# Changing a nanobody against IscA, round by round

The target is the Fe-S cluster assembly iron-binding protein IscA from Rhodothermus.

Target sequence: MKLRLTERDLRLRLEADDLEMLRQTGRVELATPFDAQTAFTCTLRIDAQTAVPVAHLDGSRLTVLLPTDEARQWLDSDQIGIEARQSAGPNRTLKLLIEKDIGCRHKPQARPSDATVEH

Starting nanobody, numbered sequentially along its chain: EVQLVESGGGVVQPGRSLRLSCAASGFTFSEYGMHWVRQAPGKGLEWIGNIYVYGSTNYNPSLKSLVTISRDDSTNTLYLQMNSLRAEDTAIYYCARVGGNPYSKRLYLDYWGKGTLVTVSS

Folding the sequences together gives this model.
Amino acid sequence: MKLRLTERDLRLRLEADDLEMLRQTGRVELATPFDAQTAFTCTLRIDAQTAVPVAHLDGSRLTVLLPTDEARQWLDSDQIGIEARQSAGPNRTLKLLIEKDIGCRHKPQARPSDATVEH
Amino acid sequence: EVQLVESGGGVVQPGRSLRLSCAASGFTFSEYGMHWVRQAPGKGLEWIGNIYVYGSTNYNPSLKSLVTISRDDSTNTLYLQMNSLRAEDTAIYYCARVGGNPYSKRLYLDYWGKGTLVTVSS
């Protein structure tokens, strides 16, 4: 998963393995360690409680929430991405972009059909 | 303690339908994708299908017309509906939870039930 932050935009780009992680577990994460004790993390999570896509920053932890129905529509279709906006203070808006990173039209999908773990 | 308990197995006649249940406990069920897998006597594991956290399903193409997977997140229960059962459907049926390392993007079935036996015979 790739993250781009600007003063006005938060963009997540998901490759095939990120998309499958999100489908199967409801979440996908990136982490960048800065030293032995601290890391920046960004988690994209499907959430049954949120009404709209929203981003929360708590210290070094960025969490992006997707409503369940919107995530289903996006993940089950050819729709490239989700766009949303949130207030970032008085007269300030943060634009959210959550997108599939589809580089090759014929790229094989990673499905769990052959990935079952022996008991 | 993650636990998965299958139920609803037994002896059934060919052509009948059967619904299996998988009761989940020890984790937030609504946050996990779930799978059904079976093992016929003397055979390897055969994937039946899965259900995503958001409710969409995928099936083994050879079984797609015969099976339906559903989930009830309010009761932490996974279901497998099987129709038009044949002798070749005799197997131990397992439910399994999808686990993964979010950093490495590796997915695997991390917890399995003990299985429930379905025997299709006259």

Every structure and binding effect here comes from computer prediction, not from measurement.

## Round 1: Y52E/P102H

What happens with glutamate at position 52 in CDR2 and histidine at 102 in CDR3?

Prediction: The modelled interface deteriorates sharply, so the starting design stays. Binder Y52 originally rests against target R23 and Q24, while P102 only grazes target M21 and E29. The variant has no reliable placement. Losing the aromatic ring is a plausible cause, but the two changes cannot be separated.

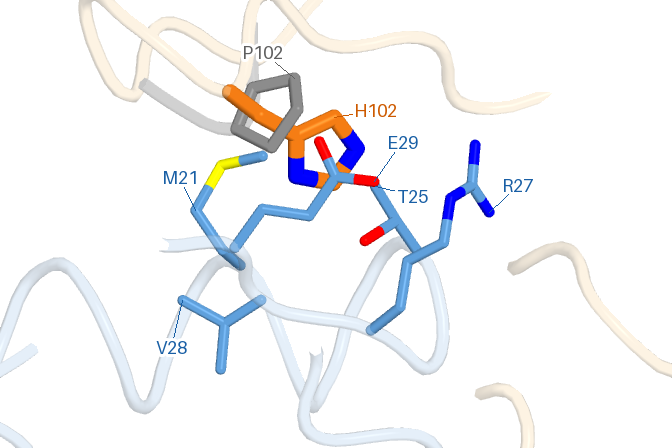
P102H near target M21, R27 and E29, with the old side chain gray, the new one orange and target residues blue. Only one of the repeated predictions is pictured each time, with dashes for its possible hydrogen bonds; only those that persist from model to model count as bonds in the text.

## Round 2: G33H/L109Q

How does histidine in CDR1 fare alongside glutamine in CDR3?

Prediction: The pair makes the modelled interface far worse and is dropped. Binder G33 forms a hydrogen bond with target Q24, backbone to backbone, whereas L109 just brushes target T116 and V117. No dependable pose remains, perhaps because such a close backbone approach leaves little room for histidine.

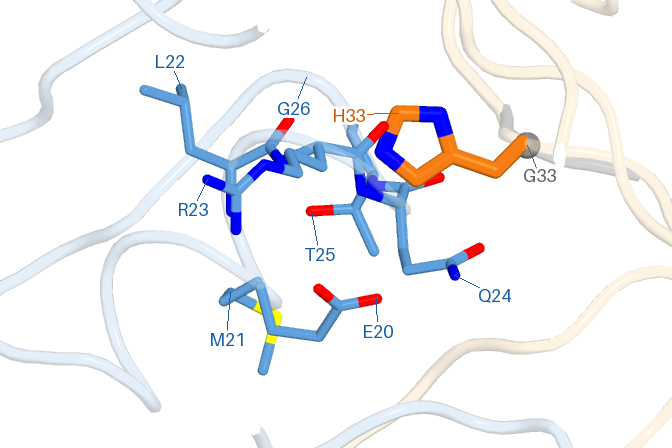
G33H, overlaid on the earlier pose, beside target R23, Q24 and T25.

## Round 3: E31D/P102L/S104T/Y108W

What does a shorter acid in CDR1 do when combined with three CDR3 changes?

Prediction: The modelled interface improves, making this the best design so far. Binder L102 settles against target M21, which proline only grazed, and W108 reaches target E118 where tyrosine had no stable partner. D31 stays peripheral, and T104 makes no lasting contact.

Elsewhere, binder V53 gains a backbone hydrogen bond with target R23, while Y103 and K105 lose their packing against target A31 and V28, respectively. Leucine against methionine is a sensible hydrophobic match, although no single change can take the credit.

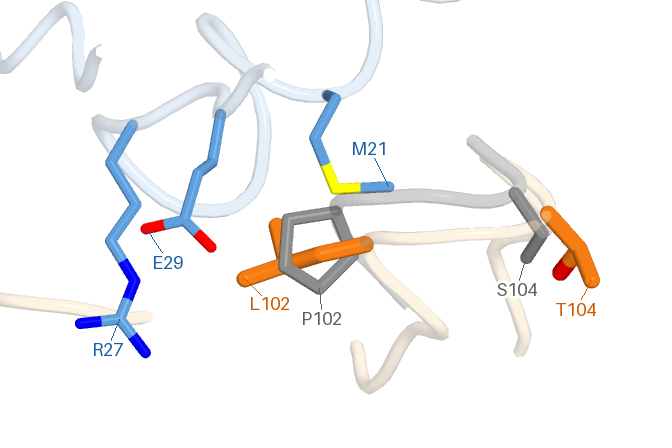
P102L and S104T with target M21, R27 and E29.

## Round 4: G33H

What does histidine at CDR1 position 33 do by itself?

Prediction: The modelled interface deteriorates severely, and the round 3 design stands. With glycine, the binder's backbone bonds to that of target Q24; with histidine, the nanobody cannot be placed with confidence. This time the change is isolated, supporting the idea that the site needs glycine's small size or backbone freedom.

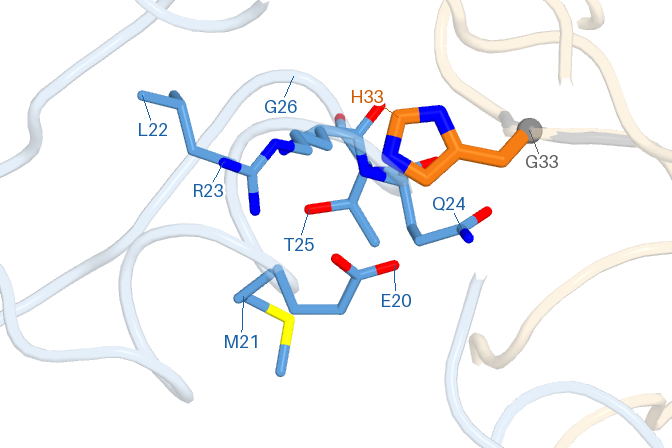
G33H superimposed on the earlier pose, with target residues E20 through G26.

## Round 5: D31E/Y52F/N101S/L109F

How do four fairly conservative changes across all three CDRs play out?

Prediction: The modelled interface deteriorates, and none is kept. Binder F52 preserves tyrosine's contacts with target R23 and Q24, and S101, like asparagine, skims target M21. Previously peripheral, position 31 now hydrogen-bonds to target R27 and forms a salt bridge with target R45. F109 lies against target A115 instead of V117.

Despite further gains elsewhere, binder V53 loses its backbone bond to target R23 and its packing against T25. Those losses may outweigh the additions.

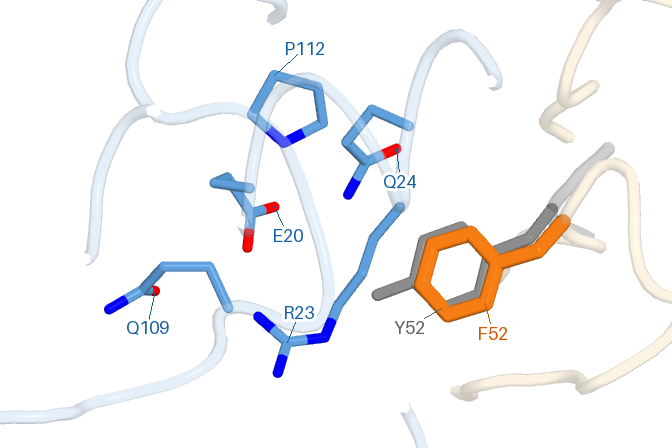
Y52F near target E20, R23 and Q24.

## Round 6: Y54D/K105Y

What if CDR2 trades a tyrosine for aspartate while CDR3 trades lysine for tyrosine?

Prediction: A steep deterioration of the modelled interface rules out the pair. Binder Y54 lies against target R23, R72, L75 and D76, hydrogen-bonding to the last. K105 contacts target D17 and M21 and forms a salt bridge with D18. The variant finds no convincing pose, plausibly because it brings an acid toward D76 and removes a positive charge from another acidic patch.

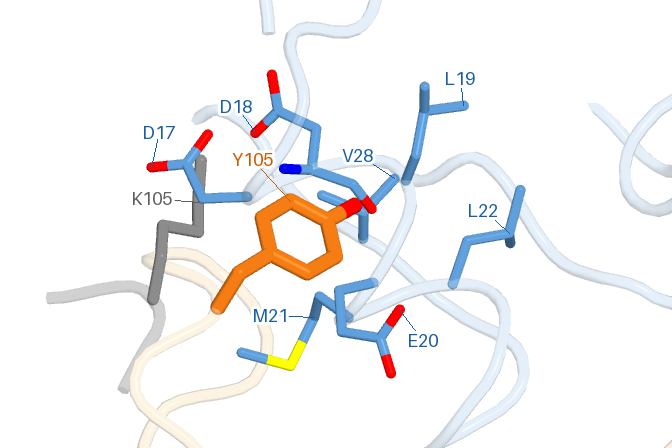
K105Y, overlaid on the earlier pose, near target D17, D18 and M21.

## Round 7: G99A/Y103E

What comes of adding a methyl group and an acid to CDR3?

Prediction: The modelled interface improves, and both changes join the best design so far. Neither position holds a steady contact with the target, before or after. Nearby, binder L102 gains packing against target E29, and K105 regains it against target V28. The loop may sit differently, but direct contacts at the changed positions do not explain the result.

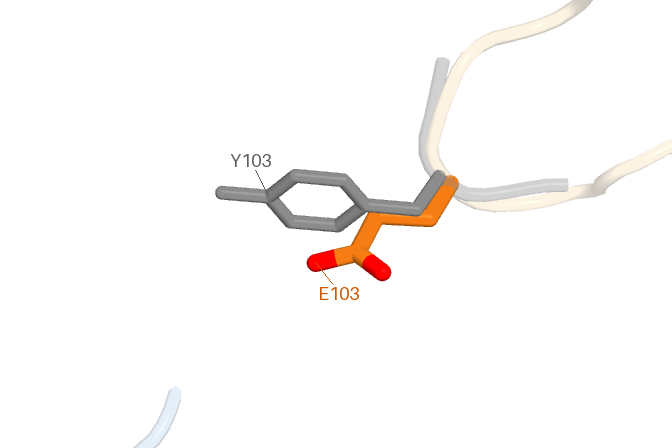
Y103E, with no target residue close enough to draw.

## Round 8: D31S/Y52S/L107S/L109R

How does the design respond to a serine in each CDR, plus arginine at 109?

Prediction: The modelled interface becomes much worse, and the set is discarded. Binder Y52 normally covers target R23 and Q24, while L107 nestles against target E20, M21 and Q24. D31 and L109 make only glancing contacts. The variant has no trustworthy placement, possibly because shrinking Y52 and L107 strips packing from the same target helix.

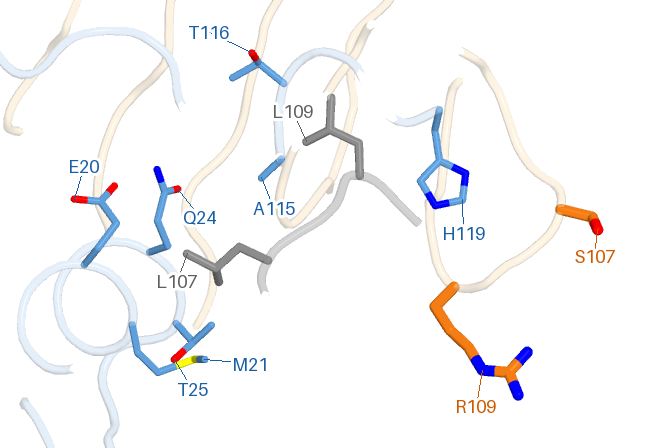
L107S and L109R, mapped onto the earlier pose, with target E20, M21, Q24 and A115.

## Round 9: Y52F/T57P/L102P/K105G

What follows from phenylalanine and proline in CDR2, with proline and glycine in CDR3?

Prediction: The modelled interface deteriorates greatly, so the round 7 design stays. Binder G105 merely grazes target M21, giving up lysine's salt bridge to target D18 and its packing against D17 and V28. P102 keeps leucine's contact with target E29 but loses M21 and R27. F52 retains its packing, and position 57 still has no stable partner. The CDR3 losses look like the likeliest explanation.

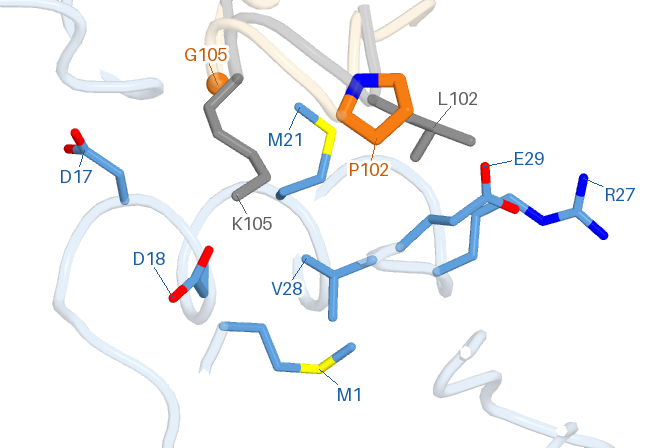
K105G and L102P with target D17, D18, M21 and E29.

## Round 10: S56E

What happens when a small CDR2 serine becomes glutamate?

Prediction: This one change makes the modelled interface far worse and is rejected. Binder S56 hydrogen-bonds to target D76. E56 touches target R72 and D76, but replaces that bond with two negative charges side by side. Binder K105 also loses contact with target V28. Repulsion probably costs more than the added packing returns.

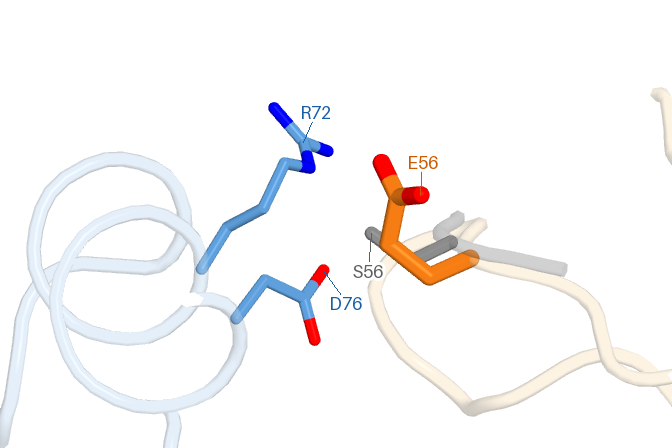
S56E beside target R72 and D76.

## Round 11: L109F

How does phenylalanine at CDR3 position 109 behave alone?

Prediction: The modelled interface deteriorates, so leucine stays. Binder L109 only brushes target A115, while F109 rests against target P112. Meanwhile, binder V53 loses its backbone bond to target R23 and its contact with T25, and V98 loses target Q24. The same V53 losses appear in round 5, suggesting that the larger ring shifts the nanobody off its preferred seat.

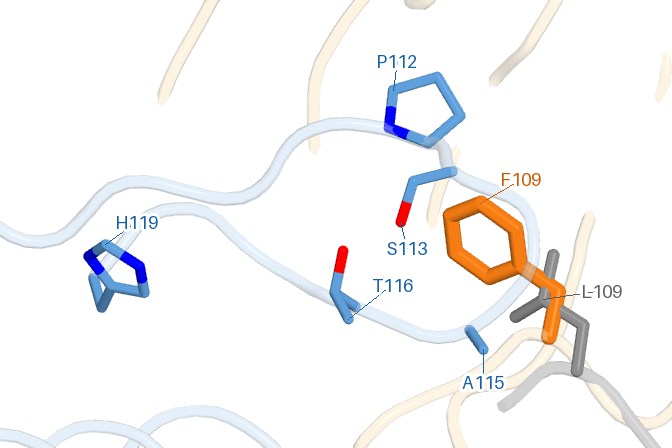
L109F near target P112, A115 and T116.

## Round 12: N50Y/Y52F

What if CDR2 gains a ring at 50 and loses a hydroxyl at 52?

Prediction: The modelled interface deteriorates drastically, and neither change is kept. Beforehand, binder N50 lightly touches target Q24 and Y52 lies against R23 and Q24; afterward, no reliable pose emerges. Because F52 preserves its contacts in rounds 5 and 9, crowding by Y50 is the stronger suspect, though it is not tested alone.

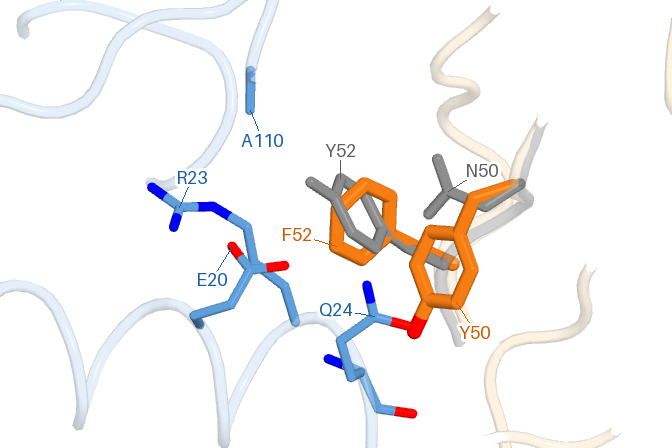
Y52F and N50Y, overlaid on the earlier pose, near target R23, Q24 and A110.

## Round 13: L102P/L107Y/W108N/L109F

Where do four simultaneous CDR3 changes lead?

Prediction: Together they worsen the modelled interface, leaving the best design so far unchanged. Binder P102 loses target M21 but gains a backbone bond with E29. Y107 keeps leucine's partners and adds a hydrogen bond to target E20. Positions 108 and 109, formerly in light contact, now engage target T116, with F109 also against A115.

However, binder G33 and V53 lose their backbone bonds to target Q24 and R23, and binder E103 approaches the like-charged target E29. The new contacts apparently cannot compensate.

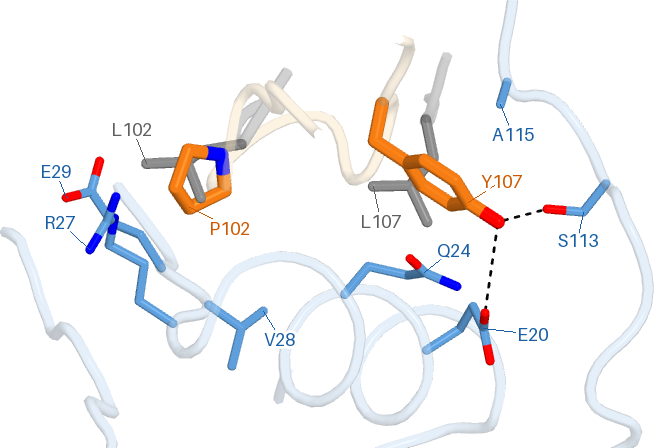
L107Y and L102P with target E20, Q24, R27 and E29.

## Round 14: D31Q/Y52E

What results from removing an acid in CDR1 and adding one in CDR2?

Prediction: The modelled interface deteriorates heavily, and the pair is set aside. Binder D31 only skims target Q24 through G26, whereas Y52 sits against R23 and Q24. As in round 1, a variant carrying E52 has no credible placement. Glutamate probably substitutes poorly for the broad ring, although both rounds include another change.

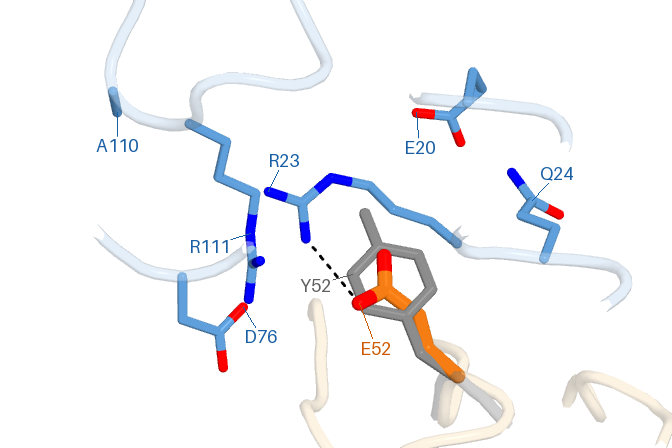
Y52E with target E20, R23, Q24 and D76.

## Round 15: Y32H

What does swapping a CDR1 tyrosine for histidine do?

Prediction: The modelled interface improves, and H32 is carried forward. Both side chains make only faint contact with target Q24, so the contacts do not account for the gain. A smaller ring might help the neighboring binder G33 settle, but that is conjecture.

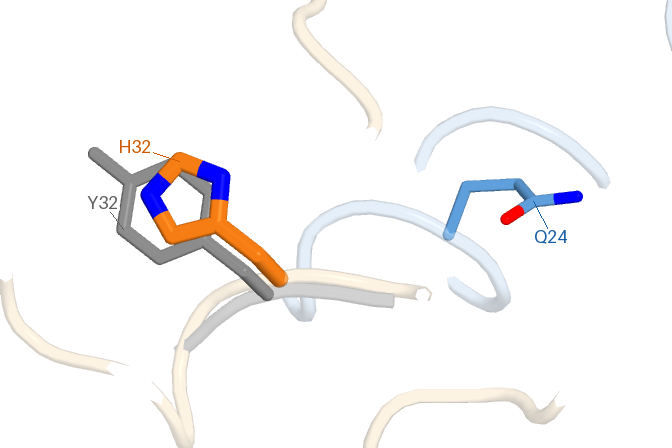
Y32H beside target Q24.

## The resulting design: E31D/Y32H/G99A/P102L/Y103E/S104T/Y108W

The overall best design combines rounds 3, 7 and 15. Its modelled interface is far better than the starting one and is predicted with confidence.

Final sequence: EVQLVESGGGVVQPGRSLRLSCAASGFTFSDHGMHWVRQAPGKGLEWIGNIYVYGSTNYNPSLKSLVTISRDDSTNTLYLQMNSLRAEDTAIYYCARVAGNLETKRLWLDYWGKGTLVTVSS

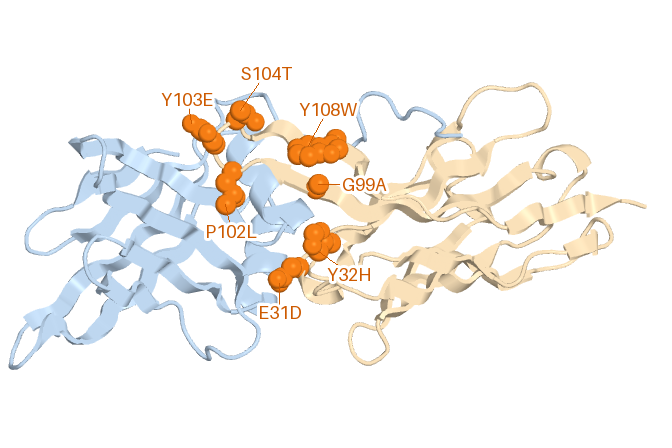
The whole final complex, with the target pale blue, the binder pale orange and side chains that differ from the start as orange spheres.

## What IscA wants from a binder

The predictions favor a close fit around the target helix from D17 to T25. Binder G33 and V53 supply backbone hydrogen bonds to target Q24 and R23, supported by an aromatic Y52 and hydrophobic V98, L102 and L107. Two acidic target patches call for complementary partners: a positive binder K105 for D18, and the hydroxyls of binder Y54 and S56 for D76. At the edge, histidine is favored over tyrosine at binder position 32.

Single changes argue against histidine at binder position 33, an acid at 56 and phenylalanine at 109. Combined changes suggest, less directly, avoiding bulk at 50, small or acidic residues at 52, and loss of the charge at 105. Above all, the predictions favor preserving the backbone bonds to the target helix over collecting extra contacts around it.